Interviewer: The target is the flagellar assembly factor FliW from Eubacteriales: MKIVFEKGLPGFENHKNFEISEIEENPKFKVVNSMDDKSVGFIAVSPFDIKKDYEIKLDADTINLLKIDKPEDVLLLNLVTLGKKLENSTVNLKAPLVMSVKNKLGVQLILQDDKYDIKEPLIGCGKDVSNF

The starting nanobody, numbered sequentially along its chain, is: DVQLVESGGGVVQPGGSLRLSCVASGYTFDLNFTGWYRQAPGKEREKVAHIIVEDLISYADSAKGRFTISRDESKNTVYLQMNSLRPEDTAAYYCRAYRNSGGLFYWGQGTLVTVSS

The two are predicted to dock like this:
Amino acid sequence: MKIVFEKGLPGFENHKNFEISEIEENPKFKVVNSMDDKSVGFIAVSPFDIKKDYEIKLDADTINLLKIDKPEDVLLLNLVTLGKKLENSTVNLKAPLVMSVKNKLGVQLILQDDKYDIKEPLIGCGKDVSNF
Amino acid sequence: DVQLVESGGGVVQPGGSLRLSCVASGYTFDLNFTGWYRQAPGKEREKVAHIIVEDLISYADSAKGRFTISRDESKNTVYLQMNSLRPEDTAAYYCRAYRNSGGLFYWGQGTLVTVSS
């Protein structure tokens, strides 16, 4: 799936064209890879695999940028930092990638409230690695 | 900078074995995502096996039971042991690794495996 981040990503503002793919046989992991430089890319997961009630509020600027009509047109992904084991790995829930699947547009937001952490454990309390 | 160098390819008869090695070098490198991929002439590159952290090892259906991926962190090396080789395993084999810092993916230059009778 190809997505255009017209503002780029923070730290990679000159990279606008991305391809999102699944890691075969571990499809909960996504690869977000720059088409402008194949060496640039990120591992991501759905925030709903981490917190079932994950919720963000989109402001008018974001809705206009992504040309969002309906909430169901929105795809969320959050970047992963891999540790030595899954239990040492984290996900940045404070800075989601927000995408319109219909329009193939995306932006990374930095959430302004304190509800979510930058280093949320990938494996939650009481869960095991079999979920991935 | 960071480099991945594959070795161990060659020509082998059907039913034979090869062990591929991929040595990672550079000032900061972790092997928290590593894998082997292959590309036969005229085909797209496909996954053979990967290791994600210490917990997740996965094989393509074509490799299960015949190939084993492993790594040695002390040597910054990833291995692919290939047994019971078949002519359809003929391809260039590529090592891939991911570095969390900087969000960077690396490919090796590849090593050629030819299985012919």

Designer: All structures and binding effects here are computed, and only experiments could confirm them.

Interviewer: What does the first trial, G103S in the binder's CDR3, do?

Designer: Predicted affinity is higher, so this becomes the parent. Serine keeps glycine's backbone hydrogen bond with target G41 and adds packing against target F42, which may explain the gain. Other contacts shift too, including a new hydrogen bond from binder Y98 to the target's G41 backbone.

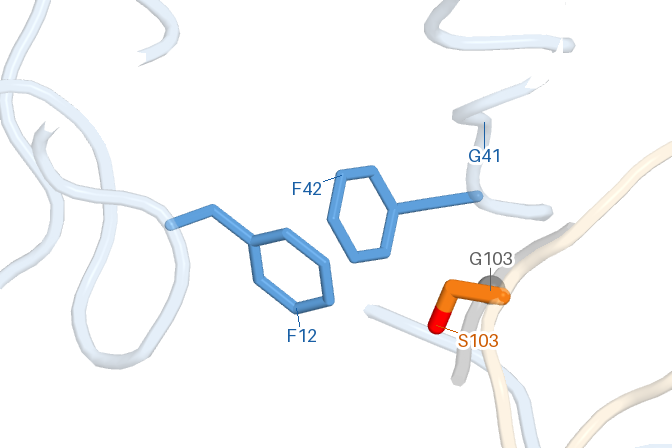
G103S near target F12, G41 and F42, with the old side chain gray, the new one orange and target residues blue. Each close-up shows one of several predicted models, with close polar atoms joined by dashes; a bond that most other predictions lack is treated as absent in the text.

Interviewer: What about L56Y with Y59L, around CDR2?

Designer: Predicted affinity is much lower, and the parent stays. L56 lies against target N26, F29, L86 and F132, while Y59 makes a backbone hydrogen bond to target E25. Tyrosine may crowd that largely hydrophobic patch, but the variant has no reliable docking and the two effects cannot be separated.

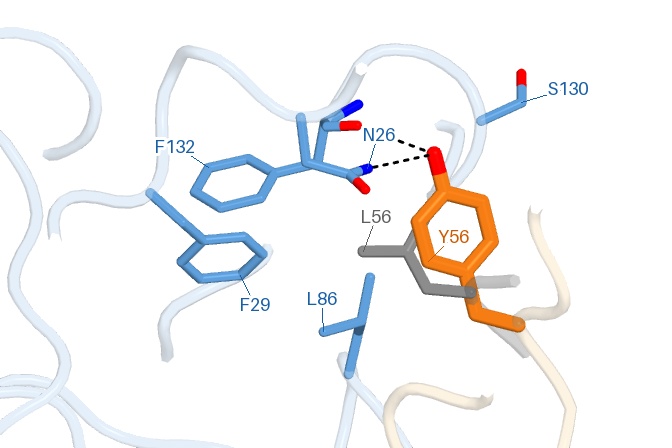
L56Y with target N26, F29, L86 and F132.

Interviewer: And V53I, also in CDR2?

Designer: It sharply lowers predicted affinity and is dropped. Valine nestles against target L82, K85 and L86. Isoleucine adds just one carbon, yet the complex becomes uncertain, suggesting little spare room.

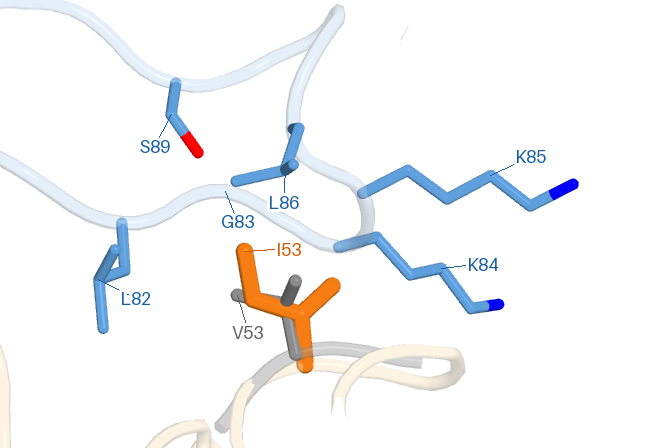
V53I beside target L82, K85 and L86.

Interviewer: How does L56Y fare alongside F105L in CDR3?

Designer: Predicted affinity is far lower, so neither is kept. F105 rests on target V31 and G41, with a backbone hydrogen bond to target S39. Leucine removes its ring while tyrosine enlarges position 56. No dependable structure emerges, and either change could be responsible.

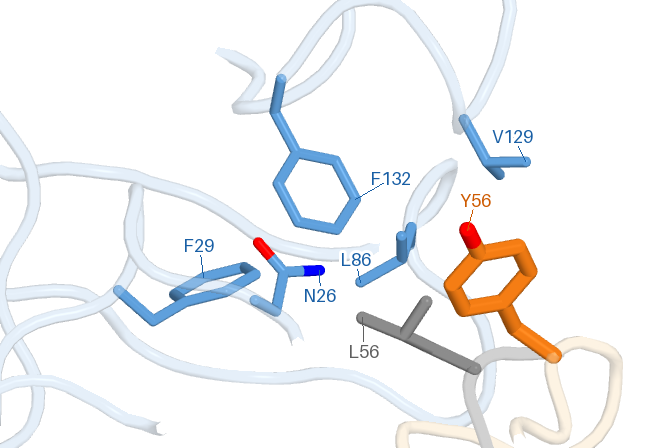
L56Y near target F29, L86, V129 and F132.

Interviewer: What happens with I52L and L56T in CDR2?

Designer: The pair gives higher predicted affinity and becomes the parent. Position 52 moves from target I23 and N26 onto F29, a suitable partner for leucine. The smaller T56 leaves target F29 and F132 and only grazes N26 and L86. Binder H50 regains a hydrogen bond to target N26, but binder E54 loses a salt bridge to target K84. These mixed contacts do not clearly explain the gain.

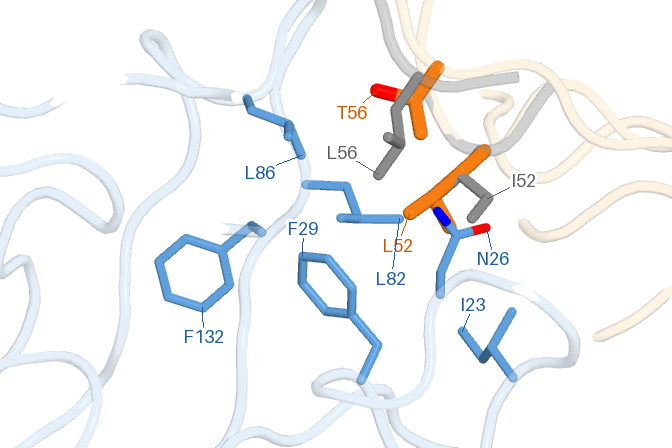
I52L and L56T among target I23, N26, F29, L86 and F132.

Interviewer: What does F33Y do in CDR1?

Designer: Predicted affinity is much lower, leaving the parent in place. F33 packs against target I23 and I43. The tyrosine variant cannot be placed reliably, perhaps because its hydroxyl is poorly accommodated among these nonpolar side chains.

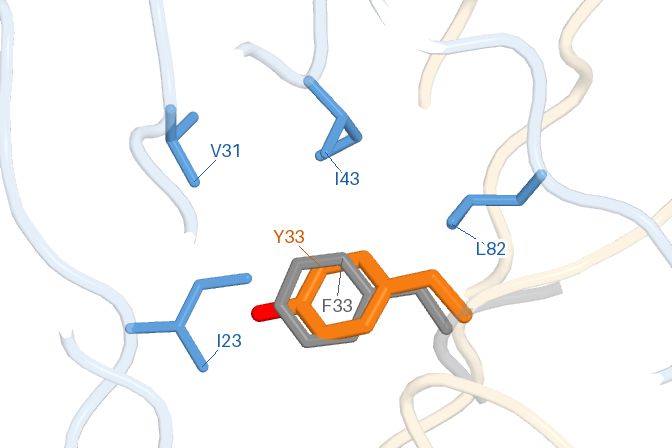
F33Y with target I23, V31, I43 and L82.

Interviewer: And L52Y with D55G in CDR2?

Designer: Both are discarded, as predicted affinity is far lower. L52 contacts target F29, and D55 contacts target K85. Tyrosine adds bulk and glycine could loosen the loop, but the binding geometry is too uncertain to choose between those explanations.

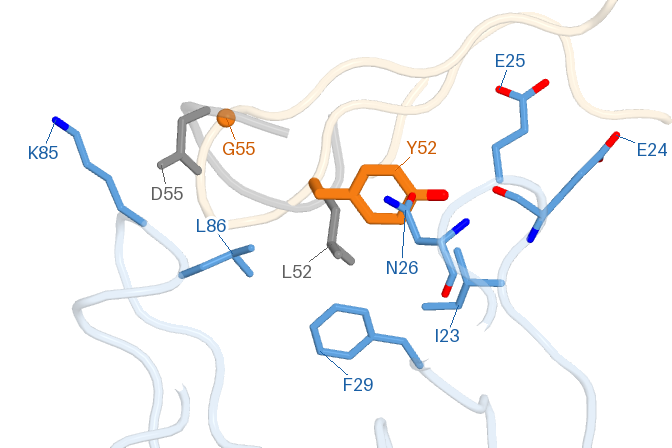
L52Y and D55G overlaid on the parent's pose, near target N26, F29, K85 and L86.

Interviewer: What about F105L alone?

Designer: Predicted affinity falls steeply, and F105 stays. Its ring covers target V31, S39 and G41, whereas leucine yields no convincing complex. A broad, flat side chain seems to matter here, and its loss may have contributed to the earlier result with L56Y.

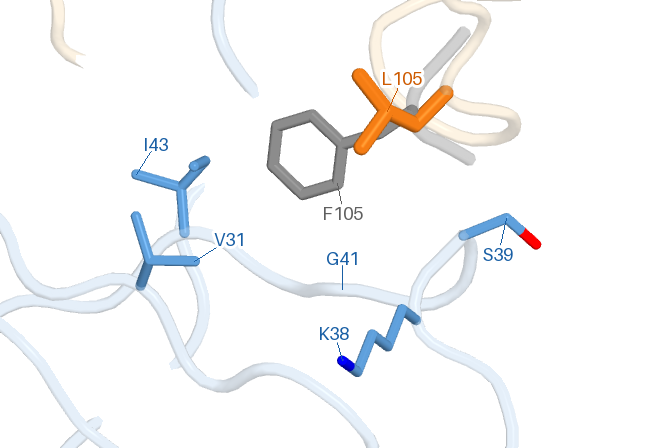
F105L laid onto the parent's pose beside target V31, S39 and G41.

Interviewer: How do S58F in CDR2 and Y98L in CDR3 fare?

Designer: With both, predicted affinity is much lower, so the parent stands. S58 touches target E25. Y98 packs on target G41 and I43 and hydrogen-bonds to the G41 backbone. The variant's placement is unresolved; added bulk at 58 or loss of the ring and hydroxyl at 98 could each hurt.

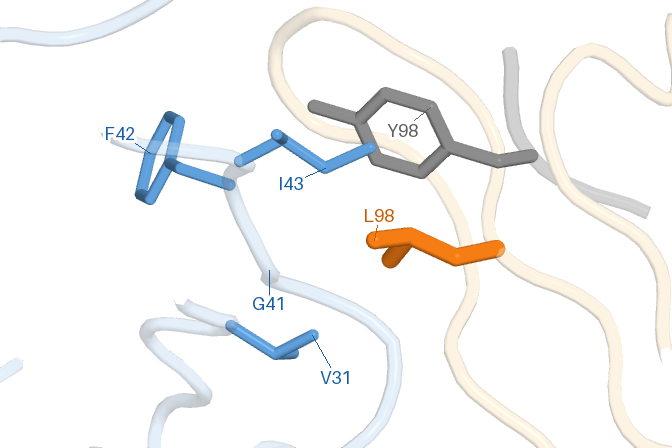
Y98L near target G41, F42 and I43.

Interviewer: What comes of N32Y in CDR1 with N100I in CDR3?

Designer: Far lower predicted affinity, and neither carries forward. Both asparagines touch target L82, with N32 hydrogen-bonding to the target backbone at G83 and N100 at L82. Compact amides suit exposed backbone, so replacing them may break those bonds, though no trustworthy structure shows which matters.

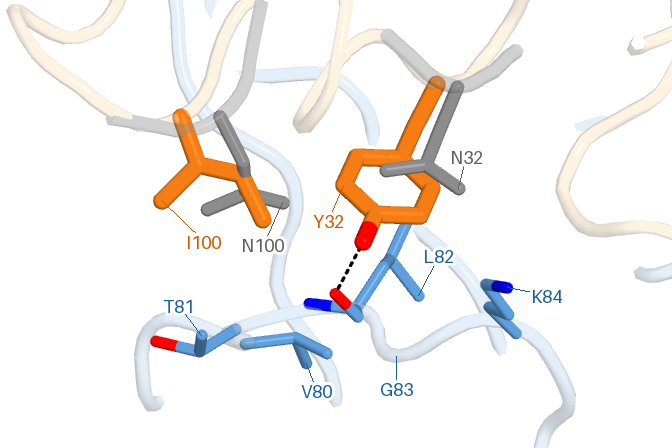
N32Y and N100I beside target T81, L82 and G83.

Interviewer: And S58K by itself?

Designer: Predicted affinity is much lower, so serine remains. It sits against target E25, where lysine might seem a natural charge partner, but the variant finds no well-defined binding position. Limited space would fit both this result and the trial containing S58F.

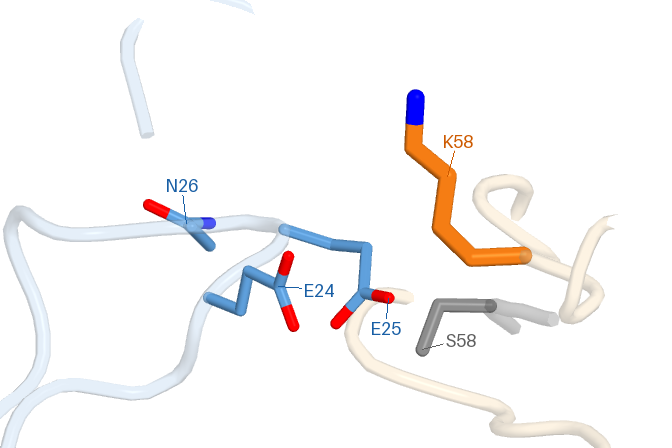
S58K with target E24, E25 and N26.

Interviewer: What does L104R do in CDR3?

Designer: It raises predicted affinity and joins the parent. Leucine packs on target S39 and V40; arginine instead forms a salt bridge with target D37 and a hydrogen bond to S39. Its long, positive side chain appears better matched to this polar, acidic loop. Binder N32 and D55 also regain hydrogen bonds to the target backbone.

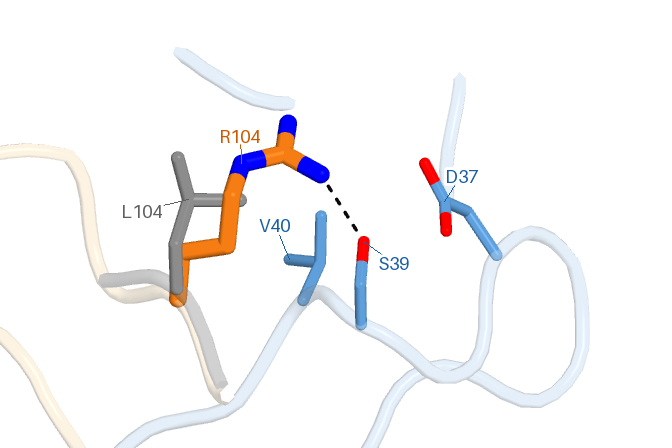
L104R near target D37, S39 and V40.

Interviewer: What about V53T with T56L?

Designer: Predicted affinity is higher, making this the parent. Threonine, similar in size to valine, keeps contact with target K85 but gives up L82 and L86. Leucine returns to 56 and packs against target F29, L86 and F132. Refilling that hydrophobic patch is a plausible benefit, although neither change is isolated.

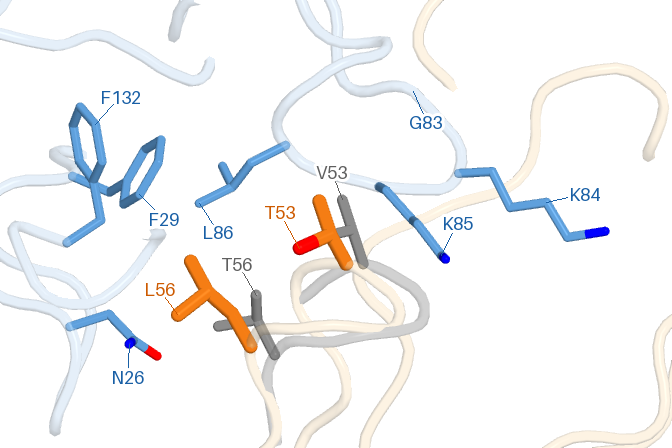
V53T and T56L with target F29, K85, L86 and F132.

Interviewer: And L56F?

Designer: Predicted affinity is lower, so leucine stays. Phenylalanine touches the same target residues, F29, L86 and F132, but binder K47 loses its salt bridge to target E25, and binder D55 stops packing on target L86. The larger ring may nudge its neighbors out of place.

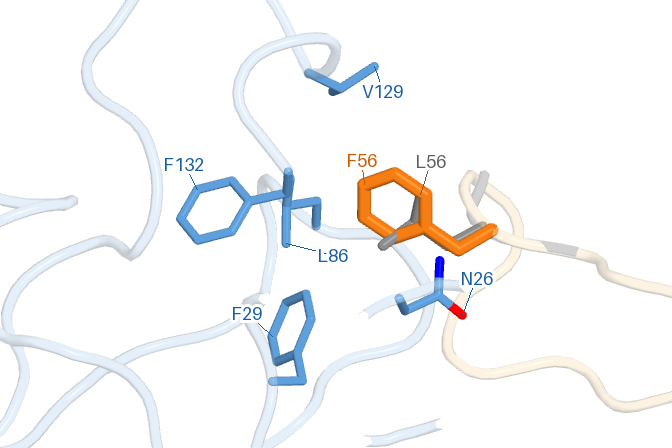
L56F among target F29, L86, V129 and F132.

Interviewer: How does T53N with E54Q turn out?

Designer: The pair has much lower predicted affinity and is set aside. N53 adds packing on target L82 and L86 and hydrogen bonds to target S89 and the G83 backbone. However, Q54 loses the backbone hydrogen bond with target K84, along with the negative charge beside that lysine, and binder L56 leaves target F29. Those losses may outweigh the new contacts.

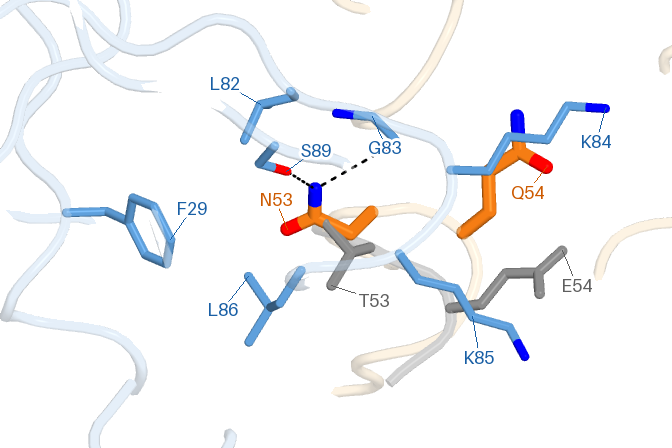
T53N and E54Q near target G83, K84, K85, L86 and S89.

Interviewer: What about T53S with L56I?

Designer: Predicted affinity comes out lower, and the parent is unchanged. S53 keeps target K85, adds L86 and hydrogen-bonds to the G83 backbone. I56 touches target L86 and V129 but loses F29 and F132. Leaving those aromatic rings may be the cost, though the changes come together.

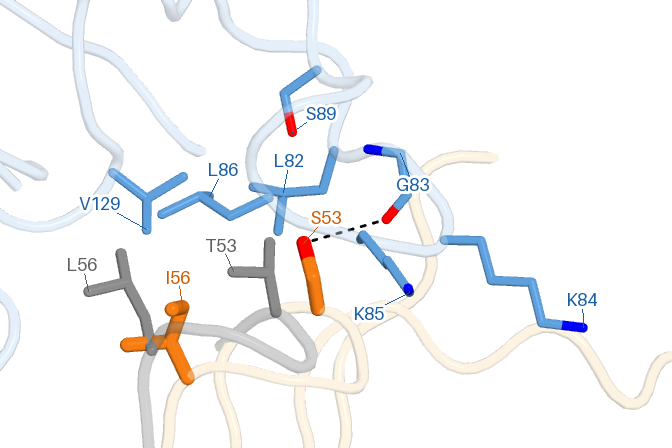
T53S and L56I with target G83, K85, L86 and V129.

Interviewer: What does F33D do?

Designer: Predicted affinity is far lower, so F33 is retained. Aspartate only brushes target I23, I43 and L82, and binder H50 and L52 lose contact with target N26. A short, charged group probably leaves this hydrophobic surface poorly covered.

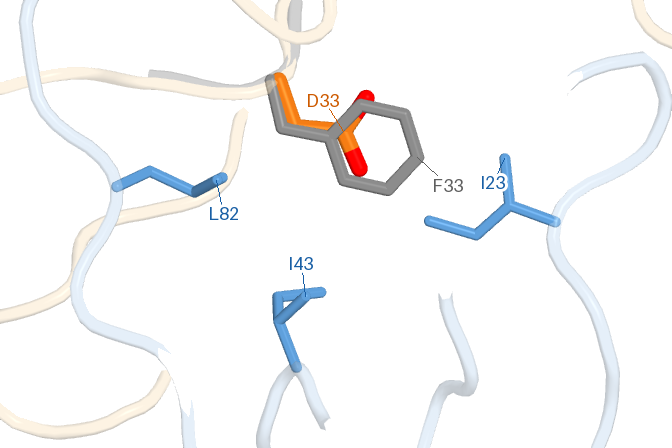
F33D beside target I23, I43 and L82.

Interviewer: And F33E?

Designer: Here too predicted affinity is much lower, and the parent holds. Glutamate loses the packing on target I23 and I43 and scarcely reaches L82. Extra length apparently cannot make an acid substitute for the nonpolar ring.

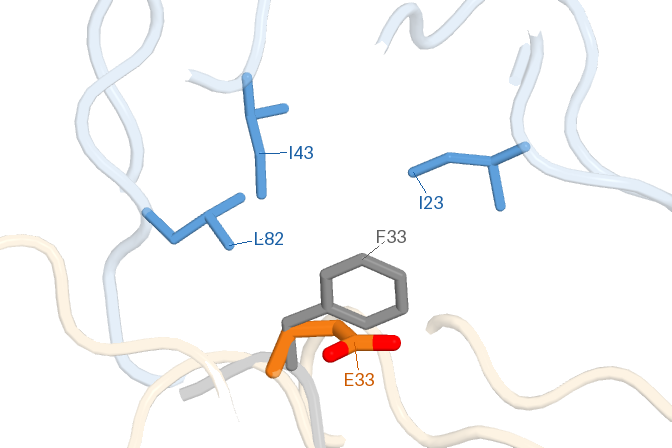
F33E beside target I23, I43 and L82.

Interviewer: Which design is best overall?

Designer: The one carrying I52L, V53T, G103S and L104R, with leucine restored at 56. Its modelled interface is confident, and its predicted affinity is much higher than the starting design's.

Its sequence is: DVQLVESGGGVVQPGGSLRLSCVASGYTFDLNFTGWYRQAPGKEREKVAHILTEDLISYADSAKGRFTISRDESKNTVYLQMNSLRPEDTAAYYCRAYRNSGSRFYWGQGTLVTVSS

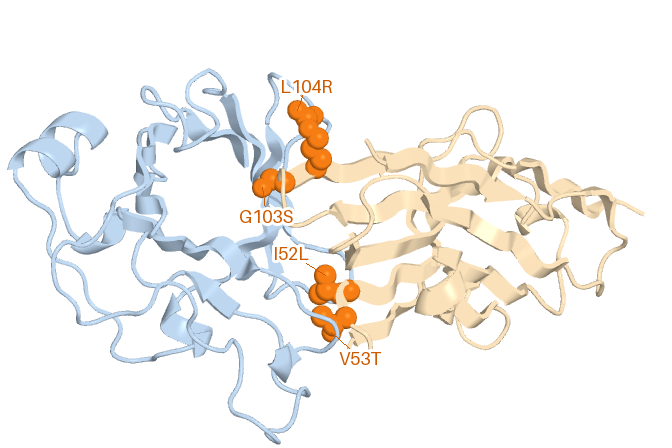
The whole final complex, with the target pale blue, the binder pale orange and side chains that differ from the start as orange spheres.

Interviewer: What does this target want from a binder?

Designer: The predictions favor well-fitted nonpolar side chains: binder F33 on target I23 and I43, F105 on target V31 and G41, and L52 and L56 around target F29, with L56 also reaching L86 and F132. They favor a small serine at binder 103 against target F12 and F42, and arginine at 104 for target D37 and S39.

The preferred design also keeps hydrogen bonds to the target backbone from binder N32, E54, D55, Y98 and N100, plus salt bridges from binder K47 to target E25 and binder E73 to target K84, though none of these residues is changed alone.

The predictions argue against tyrosine or acids at binder 33, leucine at 105, aromatic rings at 56, and side chains larger than valine or threonine at 53 or serine at 58. Fit appears to count for more than added contacts or a nearby opposite charge.